Substitutions in a minibinder directed at a Ligilactobacillus minor capsid protein

Target, a minor capsid protein from Ligilactobacillus or a domain of it: MDLTEMLATKINEMQNLPYPCVINYLSENEGLAIYPVVGSATEFADWAGNLTKNIKYEIQMRGTDPQLCINTMWRIASMLDSLEKLDSKNGSYIFQDLNIDNEPSLTDADTSGHFQYTLGFSVQIYQTKGMLNNG

Starting minibinder, 65 residues: SLRALLIEMMKEIAQMMRRNKRARREAEEENGGKLDEEVEEVFERRRQFFKSMFEMLAKMLQMLQ

Structure prediction before any mutation:
Amino acid sequence: MDLTEMLATKINEMQNLPYPCVINYLSENEGLAIYPVVGSATEFADWAGNLTKNIKYEIQMRGTDPQLCINTMWRIASMLDSLEKLDSKNGSYIFQDLNIDNEPSLTDADTSGHFQYTLGFSVQIYQTKGMLNNG
Amino acid sequence: SLRALLIEMMKEIAQMMRRNKRARREAEEENGGKLDEEVEEVFERRRQFFKSMFEMLAKMLQMLQ
């Protein structure tokens, strides 16, 4: 299932992004990362055995310019919140919805002048048994 | 194929549901964060219509399995 990769691709298509968005890796100095929140996924099966899944993500940004960080994170939040499509490249899911759960906020600051900002969001997807078996 | 057509239709319906959600939010923002009850009912009816279509297509797709 390529949902995380498609999200990262969409973020990296934004203009004037200070750092590339990397999956599961945030530099100690300056960077931008997306993380699926482990163990947070919820599933609902319909009467036909099809699955609706809600998957939580965090985006984390680290840098020395707090105004750049917060502005960038709000641009990412606005872009994600505006998404109407997020197609899988391999047919493993159907994108249904995306909700910003936690607005961008400062979550860490170190004594060497680095600031870390975090935003949280959830993605709702639909999967059939056929989509799970493709591949 | 019929399977591929159903999947494409489901994608289009999901996209329409996202558009309806955005349109509702934009209307709320333009109206000071609140909608007239009649306007709110229109958006909710559209949401329910698209949800029902999505579920019907999903059922049809499963029946082809």
């Amino acid at each position: 299932m390529d949902l995380t990769e498609m999200l990262a691709t969409k973020i990296n298509e934004m203009q004037n992004l200070p750092y590339p968005c990397v999956i599961n890796y945030l530099s100690e100095n300056e960077g931008l990362a997306i993380y699926p929140v482990v163990g947070s996924a919820t599933e609902f099966a319909d009467w036909a055995g099809n699955l609706t899944k809600n998957i939580k993500y965090e985006i984390q940004m680290r840098g020395t310019d707090p105004q750049l960080c917060i502005n960038t994170m709000w641009r990412i939040a606005s872009m994600l919140d505006s998404l109407e499509k997020l197609d899988s490249k391999n047919g493993s899911y159907i994108f249904q919805d995306l909700n910003i759960d936690n607005e961008p906020s400062l979550t860490d600051a170190d004594t060497s002048g680095h600031f870390q900002y975090t935003l949280g969001f959830s993605v709702q997807i639909y999967q059939t048994k056929g989509m799970l078996n493709n591949g | 194929s019929l399977r591929a057509l159903l999947i494409e239709m489901m994608k289009e319906i999901a996209q329409m549901m996202r558009r309806n959600k955005r349109a509702r939010r934009e209307a709320e923002e333009e109206n000071g964060g609140k909608l007239d009850e009649e306007v709110e009912e229109v958006f909710e009816r559209r949401r329910q219509f698209f949800k029902s279509m999505f579920e019907m297509l999903a059922k049809m797709l499963q029946m082809l399995q």

The site combines a strand running from target Ile94 to Asn99, the nearby target Tyr126, and an acidic patch formed by target Asp81, Glu84 and Asp97. The binder's first helix lays nonpolar groups against target Ile94 and presents basic side chains to the acids, while its second reaches target Tyr126 and the loop bearing target Trp47 and Ala48. Residues not labelled as the target's belong to the binder.

All structures and outcomes here are computed, and none is measured. Each mutant is built from, and compared with, the best design so far, called the incumbent.

Arg25Asn/Gln62Lys, compared with the starting design, is predicted to roughly preserve affinity and is not carried forward. Asn25, in the first helix, gives up a salt bridge to target Asp81. Lys62, in the second, keeps the glutamine's packing and hydrogen bond to the backbone of target Ala48. The lost bridge appears dispensable in this setting.

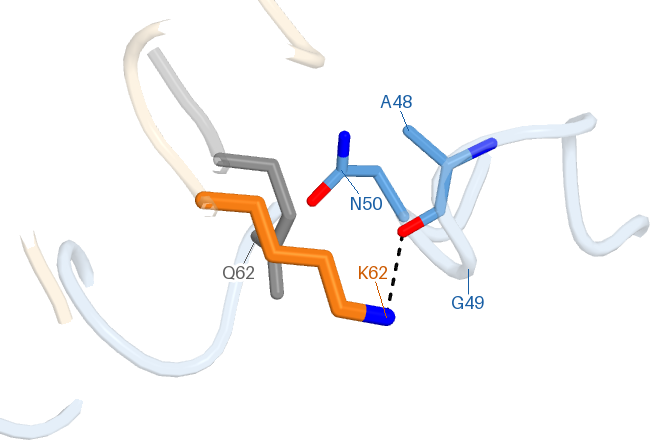
Gln62Lys beside target Ala48, Gly49 and Asn50, with the old side chain gray, the new one orange and target residues blue. Dashes in these pictures mark polar contacts in a single prediction; the description keeps to bonds found in a majority of the models.

Arg3Asp, when placed in the incumbent, leaves predicted binding about where it was, and Arg3 stays. At the start of the first helix, the arginine only grazes target Thr128, Gly130 and Met131, and aspartate makes no lasting contact. This peripheral location probably explains why charge reversal is tolerated.

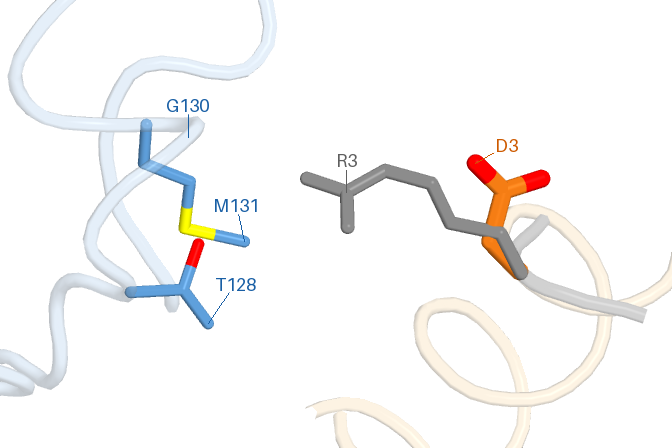
Arg3Asp with target Thr128, Gly130 and Met131.

In comparison to the incumbent, the binder carrying Arg18His shows a large loss of predicted affinity and is discarded. From the first helix, Arg18 hydrogen bonds to the backbone of target Asp81, Leu83 and Leu98, forms a salt bridge with target Asp97, and lies against target Glu84, Phe95 and Gln96. The mutant cannot be placed reliably on the target. Histidine, shorter and mostly neutral, presumably cannot replace a guanidinium group that donates hydrogen bonds in several directions.

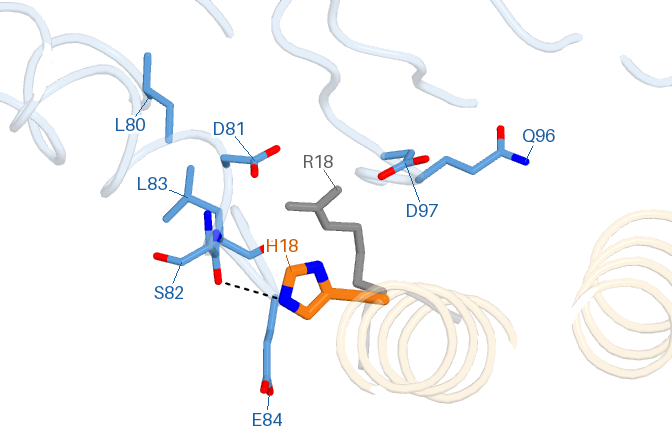
Arg18His with target Asp81, Leu83, Glu84 and Asp97.

Phe54Tyr is predicted to maintain roughly the incumbent's affinity and is not adopted. Either ring, projecting from the second helix, rests on target Ile94, Gln96 and Tyr126, and tyrosine adds a hydrogen bond to the backbone of target Phe95. Among other adjustments, Lys11 trades target Ile94 for target Asp87. The new bond may only repay the cost of removing water from the hydroxyl.

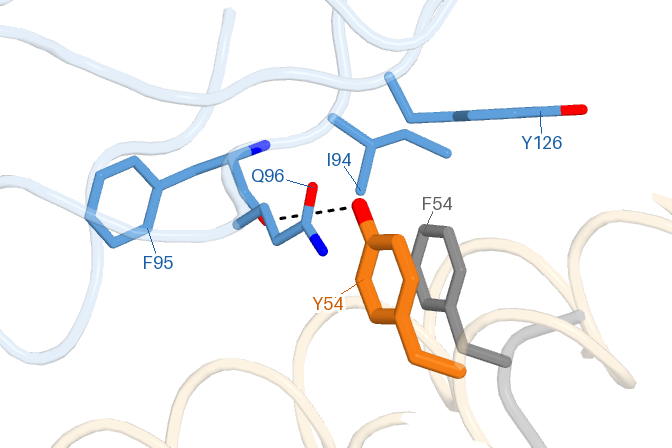
Phe54Tyr with target Ile94, Phe95, Gln96 and Tyr126.

Ala58Leu, when placed in the incumbent, shifts computed binding very unfavorably, so alanine is retained. Its methyl group, on the second helix, sits against target Tyr126, whereas the leucine mutant has no dependable binding mode. The helix probably approaches the target too closely here to admit a bulky side chain.

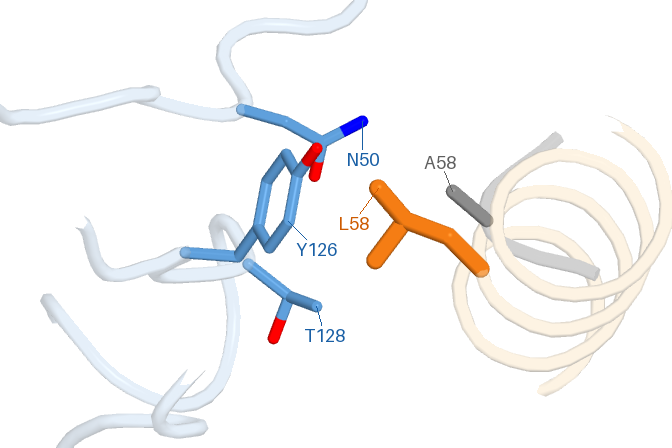
Ala58Leu with target Asn50, Tyr126 and Thr128.

Relative to the incumbent, the binder carrying Arg3Lys shows essentially no change in predicted affinity and is set aside. Lysine keeps the charge but has no persistent target partner, while Gln65 gains a hydrogen bond to the backbone of target Gly130. As with aspartate, position 3 seems to matter little.

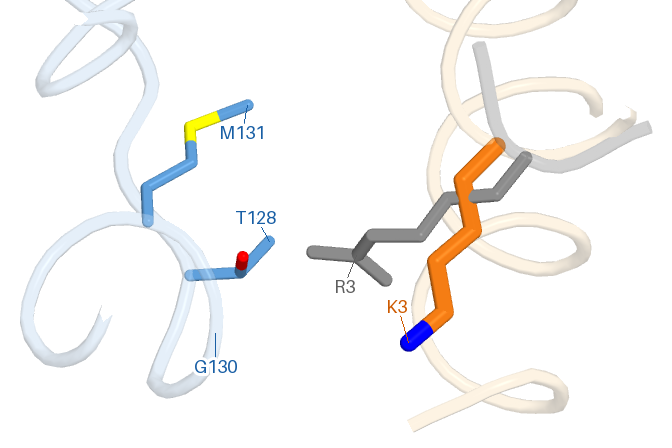
Arg3Lys with target Thr128, Gly130 and Met131.

Lys11Val/Phe54Leu, compared with the incumbent, is predicted to reduce affinity sharply and is rejected. Lys11 and Phe54 converge on target Ile94 from different helices, and with both replaced no convincing complex emerges. Smaller side chains may leave this nonpolar surface poorly covered, although the effects of the two substitutions cannot be separated.

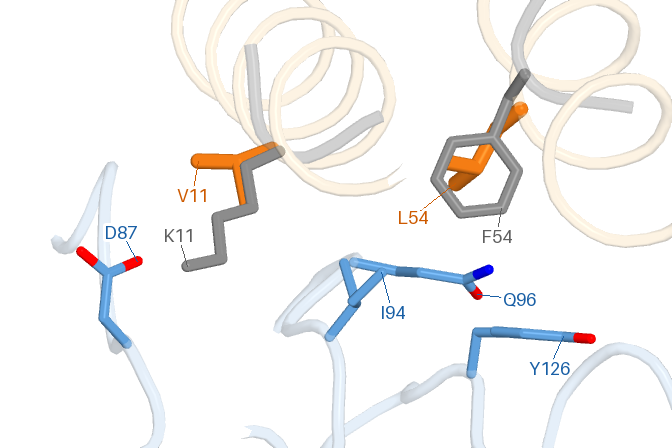
Lys11Val/Phe54Leu with target Asp87, Ile94, Gln96 and Tyr126.

Arg18Val/Arg19Lys, introduced into the incumbent, shifts modelled binding unfavorably and is dropped. Val18 touches only target Glu84, forfeiting the arginine's hydrogen bonds and salt bridge. Lys19 still lies against that glutamate but no longer forms an ion pair with it. New hydrogen bonds from Arg22 and Gln62, to target Ser82 and Asp46 respectively, apparently fail to compensate.

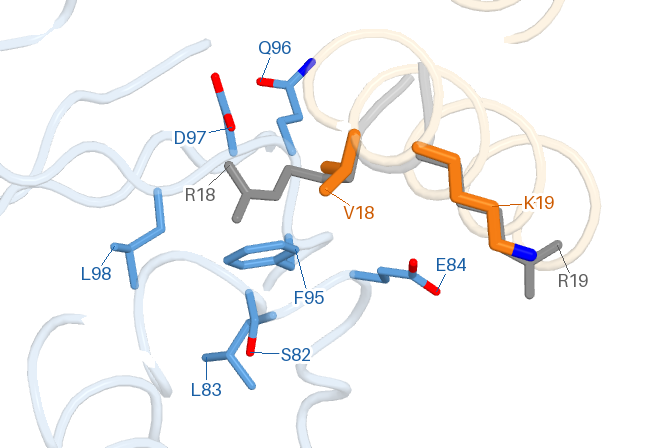
Arg18Val/Arg19Lys with target Leu83, Glu84, Asp97 and Leu98.

In comparison to the incumbent, the Arg19Tyr/Gln65Met mutant shows a loss of predicted affinity and is not kept. Tyr19 abandons both the packing and the salt bridge with target Glu84. The terminal residue, which as glutamine brushes target Gly130, now rests on target Thr128, and Lys11 loses contact with target Ile94. The missing ion pair is a plausible cause, but it is not tested alone.

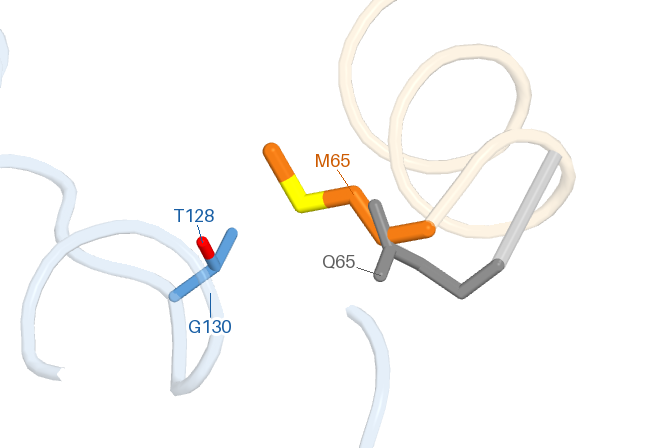
Gln65Met with target Thr128 and Gly130.

Arg22Val/Arg25Lys is predicted to enhance affinity greatly over the incumbent, and this mutant takes its place. In the first helix, position 22 exchanges a salt bridge to target Glu84 for packing against target Ser82. Lys25 keeps the salt bridge to target Asp81 and adds a hydrogen bond to that residue's backbone. Because Arg19 already pairs with target Glu84, a compact valine may relieve crowding among positive charges at little cost. Neither substitution can be credited individually.

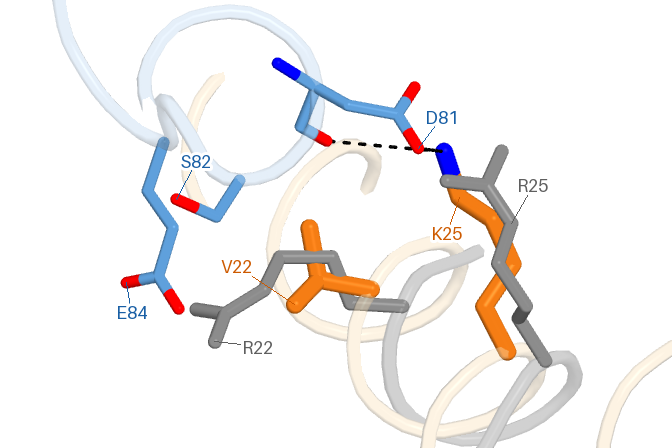
Arg22Val/Arg25Lys with target Asp81, Ser82 and Glu84.

Met10Ser/Gln62Asn, when placed in the new incumbent, shifts predicted binding unfavorably and is discarded. Met10, in the first helix, spans target Ile94 and Tyr126, whereas serine scarcely reaches the isoleucine. Gln62, which in this incumbent hydrogen bonds to target Asp46 and Trp47, gives way to an asparagine that only contacts target Ala48. Lost nonpolar coverage and lost polar reach could both contribute.

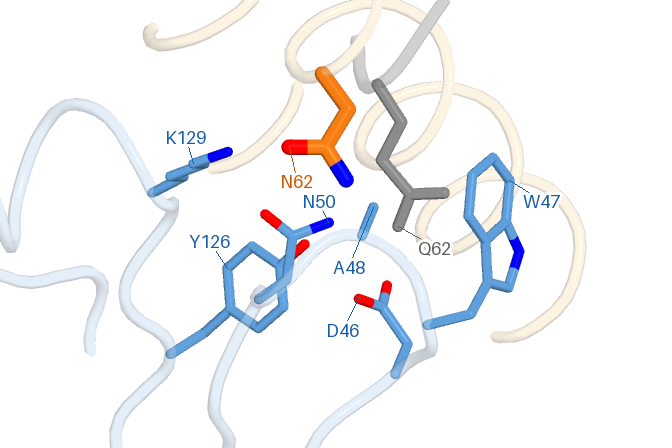
Gln62Asn with target Asp46, Trp47 and Ala48.

Relative to the incumbent, the binder carrying Lys11His shows a loss of computed affinity, so lysine stays. Both side chains lie against target Ile94, while target Glu84 loses its contact with Gln15 and gains one with Val22. These small differences do not clearly explain the result.

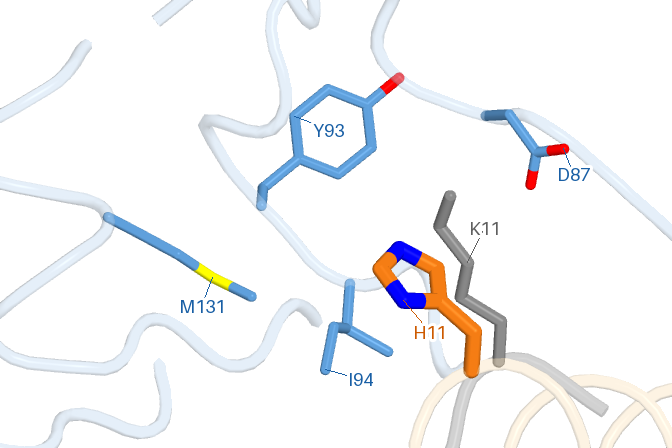
Lys11His with target Asp87, Tyr93, Ile94 and Met131.

Ala14Val/Arg18Ser, compared with the incumbent, is predicted to reduce affinity severely and is rejected. Ala14, in the first helix, lightly touches the target strand from Ile94 to Gln96, and the mutant has no well-defined position on the target. Serine is too short to reproduce the Arg18 network, a likely cause given the other mutants at that position. Whether Val14 also crowds the strand is unresolved.

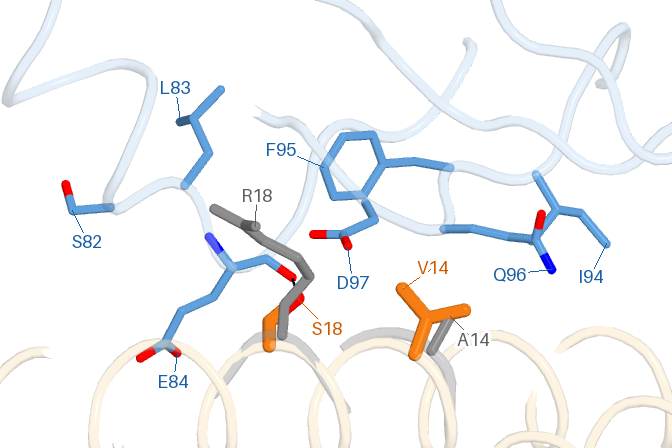
Ala14Val/Arg18Ser with target Glu84, Ile94, Phe95, Gln96 and Asp97.

Lys21Met/Leu61Arg, introduced into the incumbent, shifts modelled binding very unfavorably and is dropped. Lys21, in the first helix, forms a salt bridge with target Asp97 and a hydrogen bond with target Asn99, while Leu61, in the second, leans on target Thr128. No trustworthy bound arrangement is found for the mutant. Methionine cannot supply the lysine's polar interactions, and arginine puts a charge in place of a nonpolar contact, so either could be responsible.

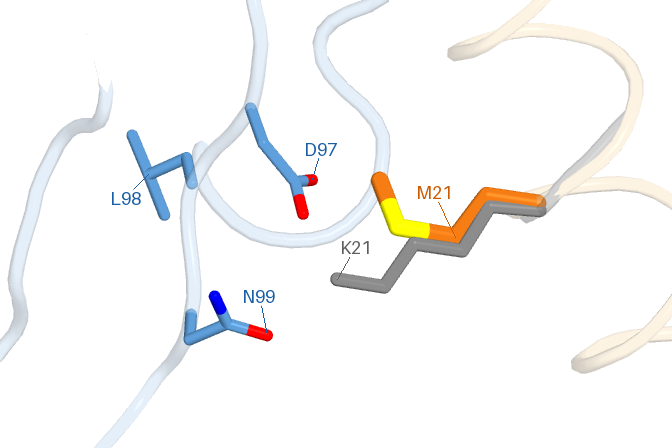
Lys21Met, overlaid on the incumbent's pose, with target Asp97, Leu98 and Asn99.

In comparison to the incumbent, the Gln15Leu mutant shows no appreciable change in expected affinity and is not adopted. Both residues contact target Glu84 and Lys85 from the first helix, which suggests that side-chain bulk suffices here and the amide adds little.

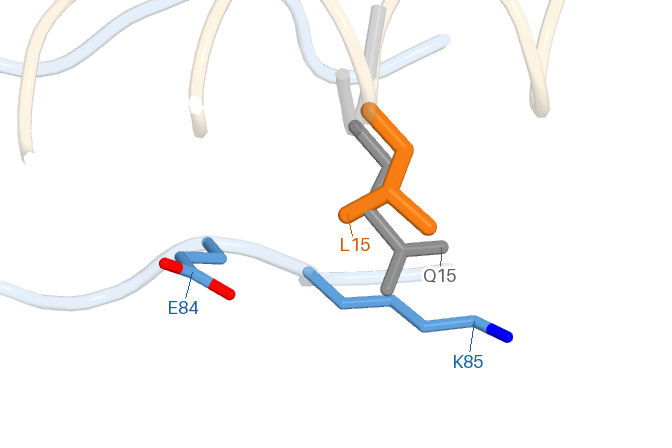
Gln15Leu with target Glu84 and Lys85.

Lys11Arg/Arg19Asn is predicted to reduce affinity relative to the incumbent and is set aside. Arg11 only skims target Asp87 and Ile94, where lysine lies against the isoleucine. Asn19 still touches target Glu84 but has no charge to pair with it, and Val22 replaces Gln15 in contacting that glutamate. Looser packing and the missing salt bridge may both matter.

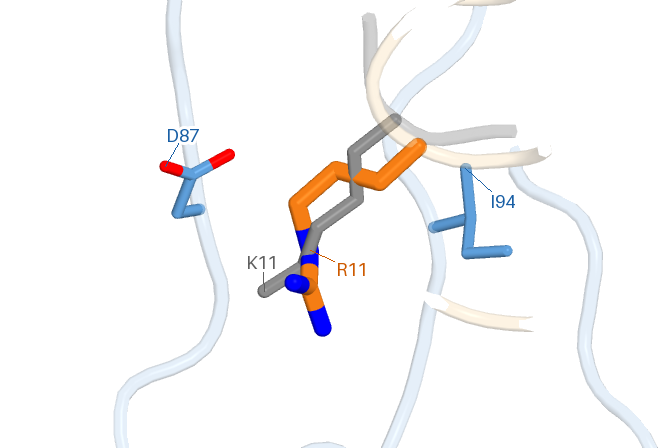
Lys11Arg with target Asp87 and Ile94.

Leu61His, when placed in the incumbent, shifts predicted binding favorably and is carried forward. Instead of resting on target Thr128, the new residue hydrogen bonds to target Tyr126 and nestles against both that ring and target Met131. Ile7 also gains contact with target Ile94, although Lys25 loses its hydrogen bond to the backbone of target Asp81. Imidazole probably suits this spot because it combines a flat packing surface with hydrogen-bonding nitrogens.

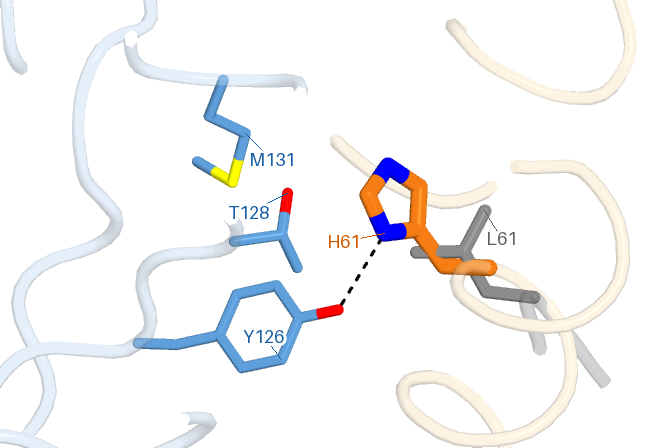
Leu61His with target Tyr126, Thr128 and Met131.

Relative to this incumbent, the binder carrying Asp36Gly/Glu55Ala shows about the same computed affinity and is not kept. Position 36, in the connecting loop, has no stable target contact in either form. Ala55, unlike the glutamate, touches target Trp47 from the second helix and hydrogen bonds through its own backbone to target Asn50. These gains may be offset by lost packing between Arg18 and target Gln96, and between Lys21 and target Asp97.

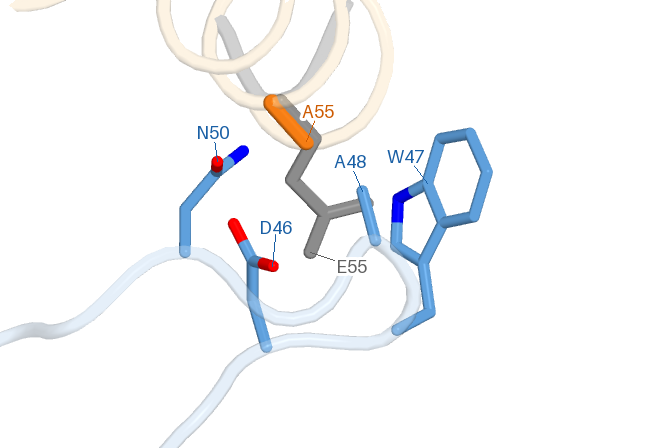
Glu55Ala with target Asp46, Trp47, Ala48 and Asn50.

The best design overall carries Arg22Val/Arg25Lys/Leu61His. Its interface is modelled with confidence, and it is predicted to bind far better than the starting design.

Final sequence: SLRALLIEMMKEIAQMMRRNKVARKEAEEENGGKLDEEVEEVFERRRQFFKSMFEMLAKMHQMLQ

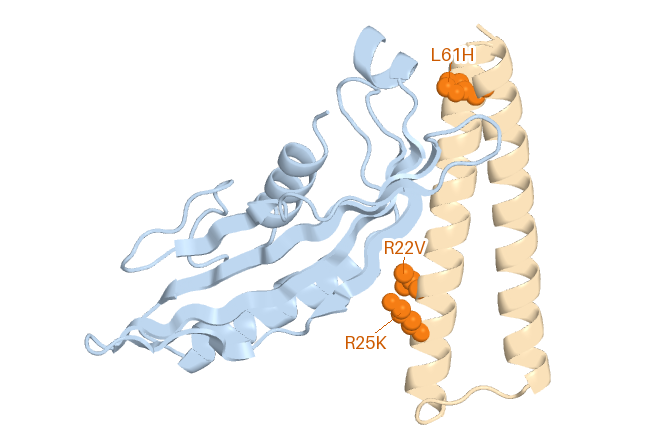
The final complex, with the target pale blue, the binder pale orange and the side chains that differ from the start shown as orange spheres.

At the target's acidic patch, the predictions favor arginine at position 18 above all, where it can reach both the target backbone and target Asp97. They also support keeping Arg19 against target Glu84 and Lys21 against target Asp97 and Asn99, although that evidence comes only from double mutants. More salt bridges are not necessarily better, since Val22 together with Lys25 is much preferred to two arginines.

Around target Ile94 and Tyr126, the predictions favor lysine at position 11, a small residue such as alanine at 58, and histidine at 61 for combined packing and hydrogen bonding. With less direct evidence, they support a long nonpolar residue at 10 and an aromatic ring at 54. Positions 3, 15, 36 and 55 tolerate the substitutions tried. The changes to avoid are replacing Arg18, putting a bulky residue at 58 or histidine at 11, and probably breaking the Arg19 salt bridge or shrinking the side chains that cover target Ile94.